Antibody Fv variants against chicken TBC1D23

The binder covers a loop of chicken TBC1 domain family member 23 (TBC1D23) and the helical surface beside it. The loop offers exposed backbone and polar side chains, while the helical surface mixes hydrophobic and charged groups. All structures and binding effects here come from computation and would need testing at the bench.

Target sequence: QLPADLRAKVWKIALNVVGKGDSLASWDGCLDLPEQSIIHKDCQELIDRLSVPEDEKSVLLLDIESVITFYCKSRNVKYSSCLGWIHLLRPLVHLRLPRSDLYNCFYAIMNKYIPRDCFLKGRPFHLFRLLLQYHEPELCSFLDTKKMTPDSYALNWLGSLFSYYCSTEVTQAIWDGYLQQA

Starting heavy and light variable domains: VH: EVQLVQSGAEVKKPGESLKISCKGSGYSFSAYWIAWVRQMPGKGLEWMGMIYPDWEDTRYSPSFQGQVTISADKSITTAYLQWSSLKASDTAMYYCARLDFGEYGYFDYWGQGTLVTVSS VL: DIVMTQTPLSSPVTLGQPASISCRSSQSLVHEEGNTYLSWLQQRPGQPPRLLIYKISNRFSGVPDRFSGSGAGTDFTLKISRVEAEDVGVYYCMQATHWPLTFGGGTKVEIK

The two are predicted to dock like this:
């Protein structure tokens, strides 16, 4: 378990982003994607749940929305609420990172830990079920009897690096251990 | 000791392809940008672009976008600068340099340079 | 693109005398996070560049204390308090605050 006051530094090292710099420096700052209103709404919902002063919320909202928007533009990816990116960002936002670090940590997590097939083909869900069957066969059998497919119960976990079903504190504890192993 | 060692001088004809290399040692290669800098004879320094090997994140100066390809192979800690079709105007000294872009914003270690001569 | 303008283009100096090199940027080099990523490089004849000064005024490891940097915003200065024969070469300012990274045109320091 990491001390809370050191977590930001340790995660940046583990994600290998300390030397990366401001990736958004090349961006024109335009929030003009066709799906921009969906991005804004999801970011606003995240901000509304945070315990931060009201005068800081508008700056943080702009930062988070900018991170998502630039990622979509730079990776040529269309945003959708069901991708779980808000849940990936939540533990990072609680670290109170500058925008450049927030983007770089988000990018590193997406690139290194979120399976590409998770959103495009669904094949990681089969692997997840096989690992679940090996480690928790009774749970796997129960899910099968309820006709729950791997994509119905694992998508939010794999797509959010286990954040979706956990509080921020629990998620950060999981990430403390998981990121250091990589 | 941090070192950047570049491949040797090249003499080429217009239209030929070329790939020059920059091997980094003595540091965590994938955790720093490697930039390529051109210096035409008697002229100043020009930033061409850079790569962050861990991500294979490649960025180009607008003046060089589409003119060269920058790449890296983490397994042998080597970055590359490549032309598909050289021009006489590509005659220059080419340096690689390590960039700490996050904390310091500086080029702290430089390769020895690779002279590329393109002539008929 | 950020234009970095250096003056003078050439600075002949008597040994032991000071030299002063100016660099002006077309825009402020203060990053949104507060740092100013302005560096000075030295290129001796026939050698690759080497880092002298970073973030305006910090000497890189191994750089003699006769080199100093100052400035803010858009105007920056490199000073050599007592020029030595080994200081002959071309000096470049460089900015890493804005994309793309750009260099000044260079200032040649030579002994009279």
């Amino acid at each position: 378990q990491l001390p809370a006051d050191l977590r930001a530094k340790v995660w940046k090292i583990a994600l290998n982003v300390v030397g990366k710099g401001d990736s958004l420096a090349s961006w024109d700052g335009c929030l003009d994607l066709p799906e921009q209103s969906i991005i804004h709404k999801d970011c606003q919902e995240l901000i509304d749940r945070l315990s931060v002063p009201e005068d800081e919320k508008s700056v943080l909202l702009l930062d988070i929305e900018s991170v998502i928007t630039f990622y979509c533009k730079s990776r040529n990816v269309k945003y959708s609420s069901c991708l779980g990116w808000i849940h990936l960002l939540r533990p990072l936002v609680h670290l109170r990172l500058p925008r450049s670090d927030l983007y770089n940590c988000f990018y590193a997590i997406m690139n290194k830990y979120i399976p590409r097939d998770c959103f495009l083909k669904g094949r990681p869900f089969h692997l997840f079920r096989l690992l679940l069957q090996y480690h928790e066969p009774e749970l796997c059998s129960f899910l099968d009897t309820k006709k729950m497919t791997p994509d119905s119960y694992a998508l939010n976990w794999l797509g959010s690096l286990f954040s979706y079903y956990c509080s921020t504190e629990v998620t950060q504890a999981i990430w403390d251990g998981y990121l250091q192993q990589a | 000791e941090v070192q950047l060692v570049q491949s040797g001088a090249e003499v080429k004809k217009p239209g030929e392809s070329l790939k020059i290399s920059c091997k980094g040692s003595g540091y965590s290669f994938s955790a720093y940008w490697i930039a390529w800098v051109r210096q035409m004879p008697g002229k100043g320094l020009e930033w061409m672009g850079m790569i962050y090997p861990d991500w294979e994140d490649t960025r180009y100066s607008p003046s060089f976008q589409g003119q060269v390809t920058i790449s890296a192979d983490k397994s042998i800690t080597t970055a590359y600068l490549q032309w598909s079709s050289l021009k006489a105007s590509d005659t220059a000294m080419y340096y690689c340099a390590r960039l700490d872009f996050g904390e310091y914003g500086y080029f702290d270690y430089w390769g020895q340079g690779t002279l590329v001569t393109v002539s008929s | 693109d950020i234009v970095m303008t250096q003056t003078p283009l050439s600075s002949p100096v008597t040994l032991g005398q000071p030299a002063s090199i100016s660099c002006r940027s077309s825009q402020s080099l203060v990053h949104e996070e507060g740092n100013t990523y302005l560096s000075w490089l030295q290129q001796r004849p026939g050698q690759p560049p080497r880092l002298l000064i970073y973030k305006i005024s910090n000497r890189f490891s191994g750089v003699p204390d006769r080199f100093s940097g100052s400035g803010a915003g858009t105007d920056f200065t490199l000073k050599i308090s007592r020029v030595e024969a080994e200081d002959v070469g071309v000096y470049y300012c460089m900015q890493a605050t804005h994309w793309p990274l750009t260099f000044g045109g260079g200032t040649k320091v030579e002994i009279k």

Numbering is sequential along each chain and follows no antibody scheme. In the starting model, the heavy chain gathers around target Asn16 through Gly21 and reaches across to target Tyr107 and Lys112. The light chain meets target Asp22, Ala25, Ser26, Arg99 and Ser100. This design is the first running best.

1. Given heavy F101N, the variant is expected to fall short of the running best in binding the target. Heavy Phe101, in CDR-H3, rests against target Lys20 and Gly21 and shares a backbone hydrogen bond with Gly19. With asparagine there, the binder cannot be placed reliably. A small polar amide is probably a poor replacement for a broad ring lying on the loop, and Phe101 stays.

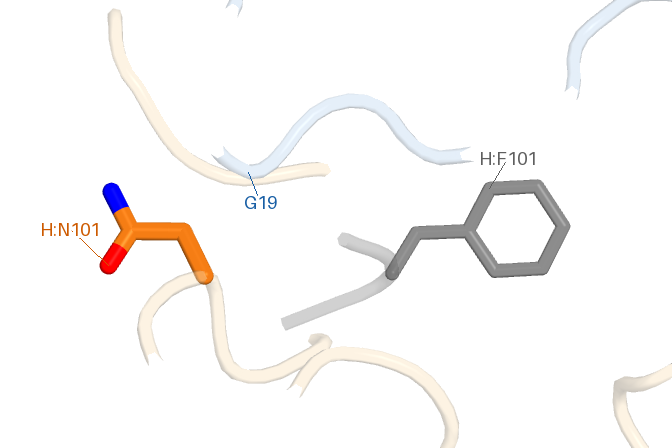
Heavy F101N near target Gly19, with the previous binder overlaid on the new pose, the old side chain gray, the new one orange and the target blue. Dashes in these pictures mark polar contacts in a single prediction; only those that persist from model to model count as bonds in the text.

2. In comparison to the running best, the binder carrying heavy W55F shows a gain in predicted affinity. In CDR-H2, Trp55 contacts target Val17, Lys20, Asn104, Tyr107 and Ala108. Phe55 gives up Asn104, keeps the others and adds Asn111 and Lys112, suggesting that the smaller ring fits better between loop and helix. Elsewhere, heavy Ser30 gains a backbone hydrogen bond to target Asn16, heavy Asp57 meets target Tyr107, and heavy Arg59 meets target Ser23. Heavy Phe101 loses its backbone bond to target Gly19. W55F is carried forward.

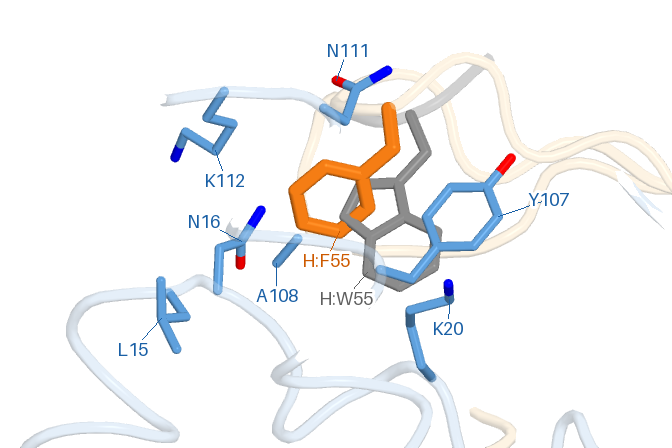
Heavy W55F among target Lys20, Tyr107, Ala108, Asn111 and Lys112.

3. Relative to the running best, heavy F101K is predicted to strongly disfavor complex formation. The ring that lies against target Lys20 and Gly21 is removed, and no dependable binding arrangement emerges. Lysine lacks a flat face and could bring positive charge close to target Lys20, either of which might contribute. The substitution is dropped.

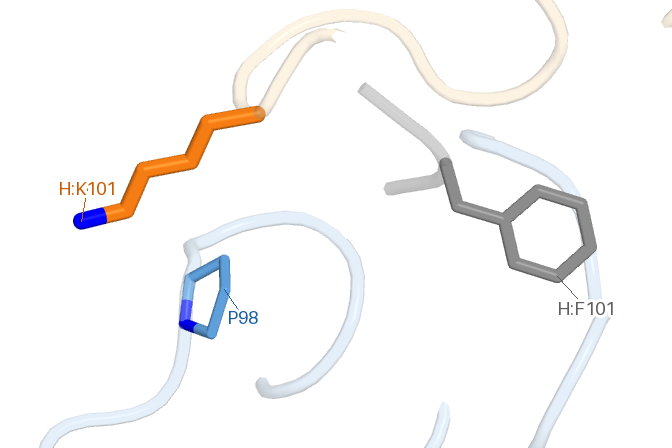
Heavy F101K with target Pro98, the previous binder overlaid on the new pose.

4. Given heavy S30N and D54E, the variant is expected to bind less well than the running best, though with some doubt. In CDR-H1, Ser30 bonds through its backbone to target Asn16, whereas Asn30 only grazes it. In CDR-H2, Glu54 keeps the aspartate's hydrogen bond to target Asn16 and salt bridge to Lys112, and also presses against Asn16. Heavy Phe101 regains its bond to target Gly19, while heavy Arg59 loses contact with target Ser23 and Phe70 and leaves the like charge of Lys20. The longer acid may shift the fit, but the two effects cannot be separated, and neither substitution is kept.

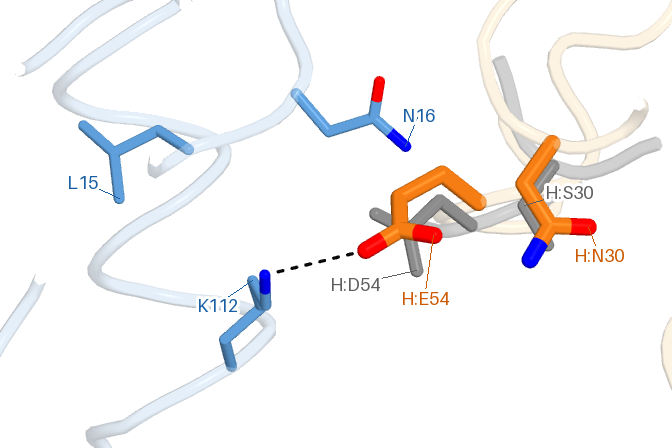
Heavy D54E and S30N beside target Leu15, Asn16 and Lys112.

5. Compared with the running best, the binder carrying heavy S30T and light E32W shows a gain in computed affinity. Heavy Thr30 keeps the backbone hydrogen bond to target Asn16. Light Glu32, in CDR-L1, pairs with target Arg99 in the starting model, but in the running best it sits near the like charge of target Asp22. Trp32 hydrogen bonds to that aspartate instead. Exchanging a repelling charge for a neutral donor is a plausible explanation, although neither substitution is tested alone. Both are carried forward.

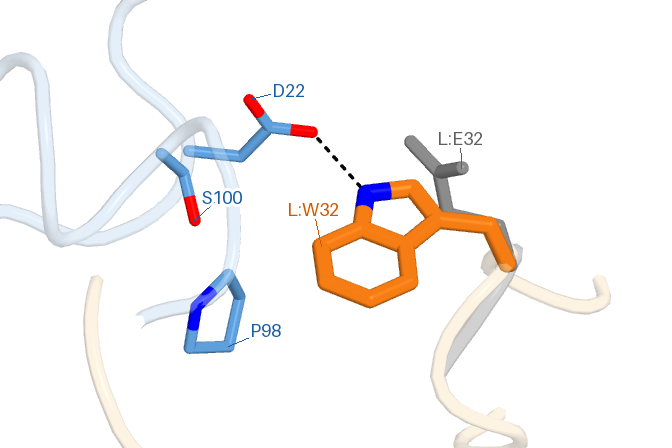
Light E32W with target Asp22, Pro98 and Ser100.

6. Relative to the running best, heavy F101H and G102Q are predicted to disfavor complex formation by a wide margin. Beforehand, heavy Phe101 covers target Lys20 and Gly21, and heavy Gly102 bonds backbone to backbone with target Gly19. Afterward, the binder's position is too uncertain to assign contacts. Histidine is more polar than phenylalanine, and glutamine adds bulk where the backbones meet, so either could disturb CDR-H3. Both are set aside.

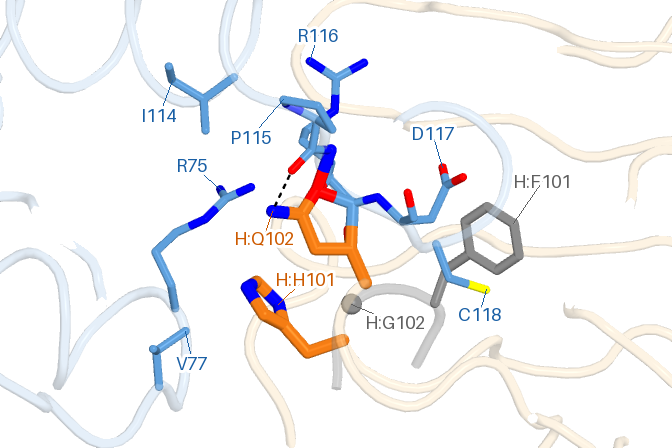
Heavy F101H and G102Q with target Arg75, Val77 and Ile114 through Cys118, the previous binder overlaid on the new pose.

7. Given heavy T30S and G102A, the variant is expected to fall far short of the running best. Heavy Thr30 and Gly102 make backbone hydrogen bonds to target Asn16 and Gly19 respectively, and the variant yields no trustworthy complex. Serine at heavy 30 is tolerated in earlier designs, so suspicion falls mainly on the alanine. Even a methyl group may crowd the target loop or restrict a backbone shape that glycine allows. Neither change is retained.

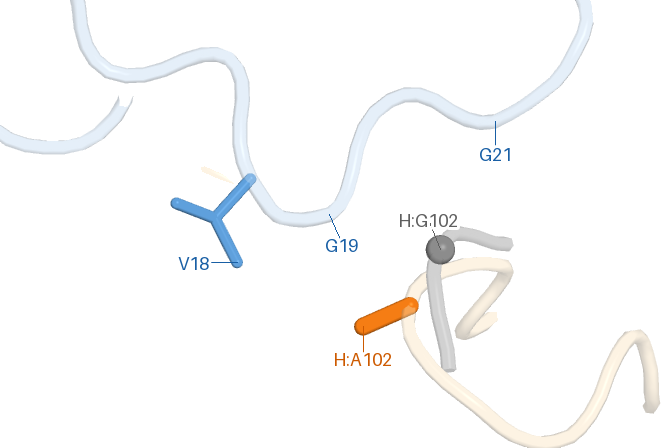
Heavy G102A beside target Val18, Gly19 and Gly21.

8. In comparison to the running best, the binder carrying heavy D54N shows a large loss of predicted affinity. Heavy Asp54 hydrogen bonds to target Asn16 and forms a salt bridge with Lys112, while the asparagine variant has no well-defined placement. Because this single substitution nearly preserves size while removing charge, it suggests that pairing with Lys112 matters. Asp54 stays.

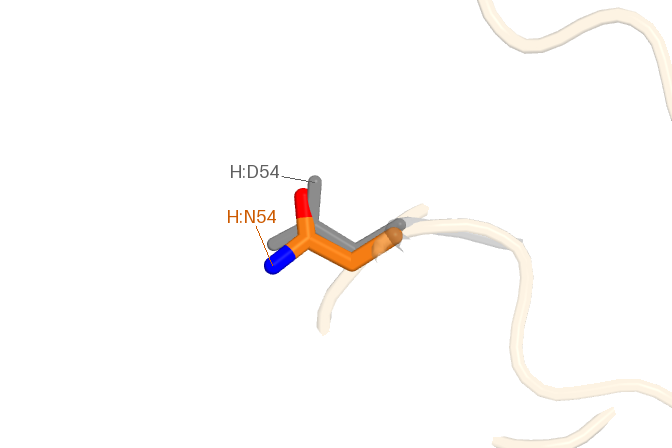
Heavy D54N, with the previous binder overlaid on the new pose.

9. Relative to the running best, heavy T30S and W33Y are predicted to weigh heavily against complex formation. Heavy Thr30 bonds to target Asn16, and heavy Trp33, in CDR-H1, lies along target Lys20 while hydrogen bonding to the loop's backbone. The new contacts cannot be read with confidence. Tyrosine may be unable to reproduce the indole's geometry as both donor and packing surface, though its effect is not isolated. The running best stands.

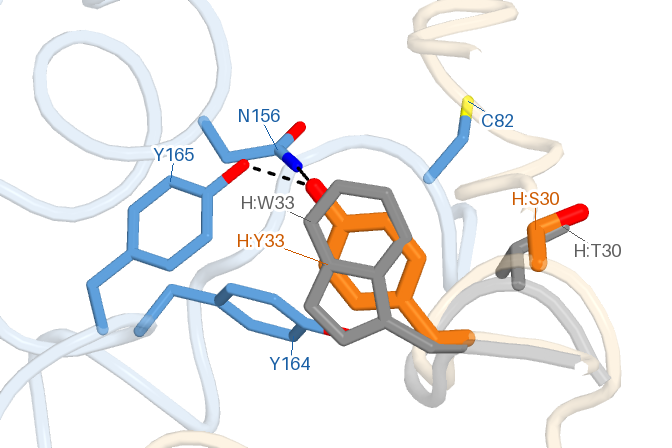
Heavy W33Y and T30S with target Cys82, Asn156, Tyr164 and Tyr165, the previous binder overlaid on the new pose.

10. Given heavy T30S and D54S, the variant is expected to bind far more weakly than the running best. The original residues both bond to target Asn16, and heavy Asp54 also pairs with target Lys112. With the serines, the model finds no convincing arrangement. A short neutral side chain cannot form that salt bridge, an explanation consistent with D54N, although T30S may contribute. Both are dropped.

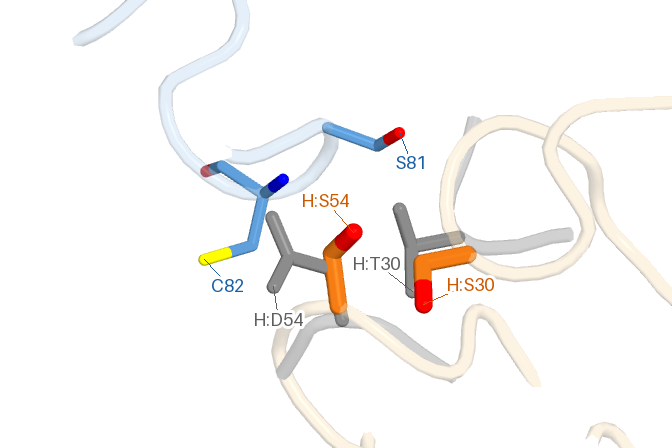
Heavy D54S and T30S with target Ser81 and Cys82, the previous binder overlaid on the new pose.

11. Compared with the running best, the binder carrying heavy A31S, heavy F101Y and light W99F shows a gain in modelled affinity. In CDR-H1, Ala31 only brushes target Asn16 and Gly19, whereas Ser31 hydrogen bonds to Asn16. Heavy Tyr101 preserves the ring contact with target Lys20 and Gly21, and light Phe99, in CDR-L3, covers target Ala25 and Ser26 as tryptophan does. Heavy Asp57 loses its packing against target Lys20 but keeps their salt bridge. The new hydrogen bond may help, but the credit belongs to the group, and all three are carried forward.

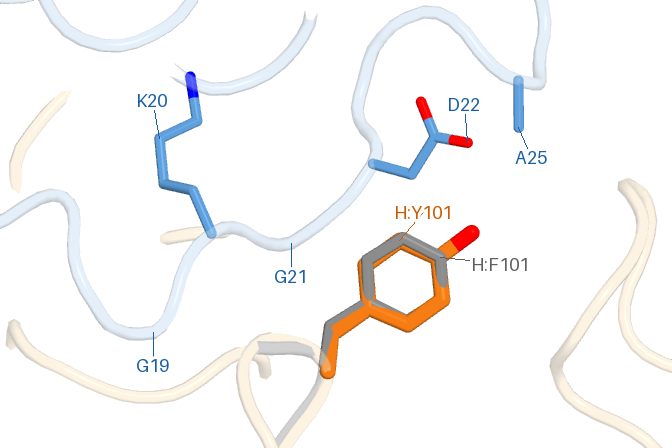
Heavy F101Y beside target Gly19, Lys20, Gly21, Asp22 and Ala25.

12. Relative to the running best, heavy T30M, W33E and F55Q are predicted to sharply disfavor complex formation. Heavy Thr30 bonds to target Asn16, heavy Trp33 to the backbone of target Gly19 and Lys20, and heavy Phe55 sits between loop and helix. No reliable geometry is obtained for their replacements. Losing two aromatic surfaces around target Lys20 is a likely cause, but the individual effects are unknown. None is kept.

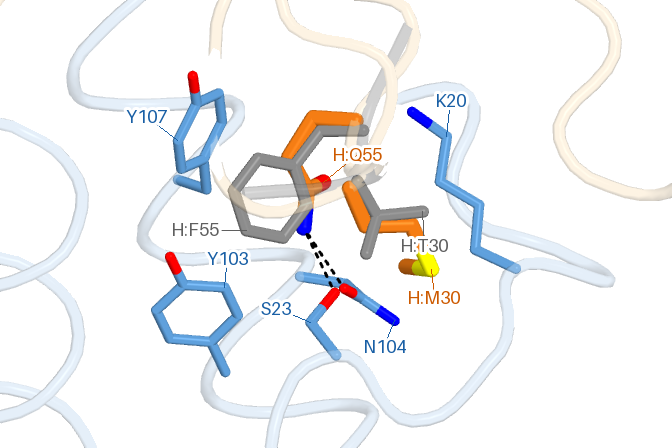
Heavy F55Q and T30M with target Lys20, Ser23, Tyr103, Asn104 and Tyr107, the previous binder overlaid on the new pose.

13. Given heavy S31T and D54T, the variant is expected to trail far behind the running best in binding. Heavy Ser31 and Asp54 both hydrogen bond to target Asn16, and where the threonines would sit is unresolved. Branched side chains may crowd that asparagine, but losing the charge opposite target Lys112 would match the other neutral replacements at heavy 54. Both are set aside.

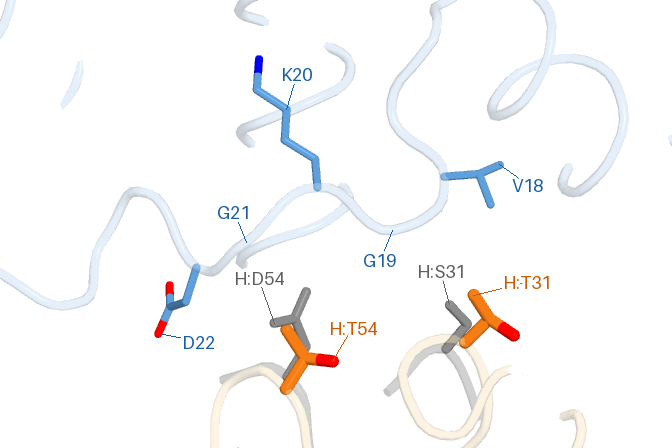
Heavy D54T and S31T with target Val18 through Asp22, the previous binder overlaid on the new pose.

14. In comparison to the running best, the binder carrying heavy W33Q, F55D and R59L shows a loss of predicted affinity. Heavy Gln33 only skims the target loop, without tryptophan's bonds to its backbone. Heavy Asp55 gains a salt bridge to target Lys20 and still meets Tyr107 and Asn111, but loses Val17, Ala108 and Lys112. Heavy Leu59, in CDR-H2, still touches target Ser23 and removes a like charge near Lys20, but forfeits arginine's hydrogen bonds to Ser23 and Ser26. The bonds from heavy Gly102 to target Gly19 and from light His31 to target Asp22 also disappear. Better charge matching apparently does not repay these losses, and none of the three is retained.

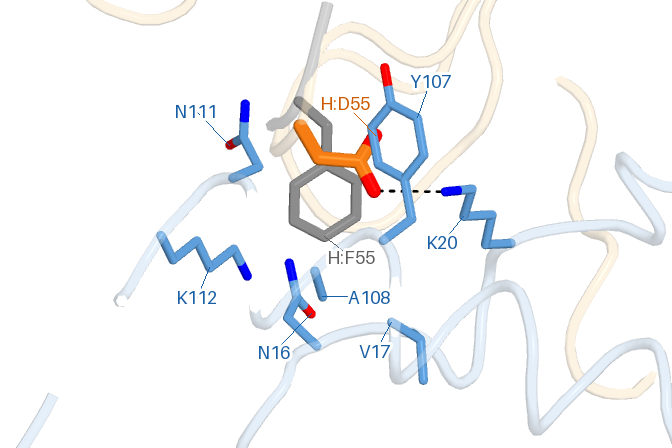
Heavy F55D among target Val17, Lys20, Tyr107, Ala108, Asn111 and Lys112.

The best design overall is variant 11, which carries heavy S30T, A31S, W55F and F101Y with light E32W and W99F. It is predicted to bind far better than the start, and its interface is modelled with moderate confidence.

Final sequence: VH: EVQLVQSGAEVKKPGESLKISCKGSGYSFTSYWIAWVRQMPGKGLEWMGMIYPDFEDTRYSPSFQGQVTISADKSITTAYLQWSSLKASDTAMYYCARLDYGEYGYFDYWGQGTLVTVSS VL: DIVMTQTPLSSPVTLGQPASISCRSSQSLVHWEGNTYLSWLQQRPGQPPRLLIYKISNRFSGVPDRFSGSGAGTDFTLKISRVEAEDVGVYYCMQATHFPLTFGGGTKVEIK

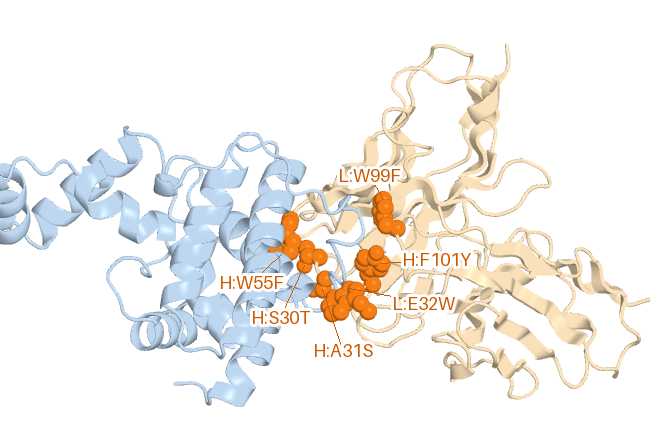
The final complex, with the target pale blue, the binder pale orange and the side chains that differ from the start as orange spheres.

The predictions favor a binder that surrounds target Lys20 with aromatic side chains: tryptophan at heavy 33, phenylalanine in preference to tryptophan at heavy 55, and phenylalanine or tyrosine at heavy 101. They also favor an acid at heavy 54 facing target Lys112, probably aspartate, and glycine at heavy 102 against target Gly19. Grouped substitutions lend support to small hydroxyl residues at heavy 30 and 31 near target Asn16, a neutral donor at light 32 near target Asp22, and phenylalanine at light 99 over target Ala25 and Ser26. The clearest things to avoid are a neutral residue at heavy 54 and a nonaromatic polar or charged one at heavy 101. Added bulk at heavy 102 and polar replacements at heavy 33 or 55 also fare poorly in the predictions, though they are tested only in combination.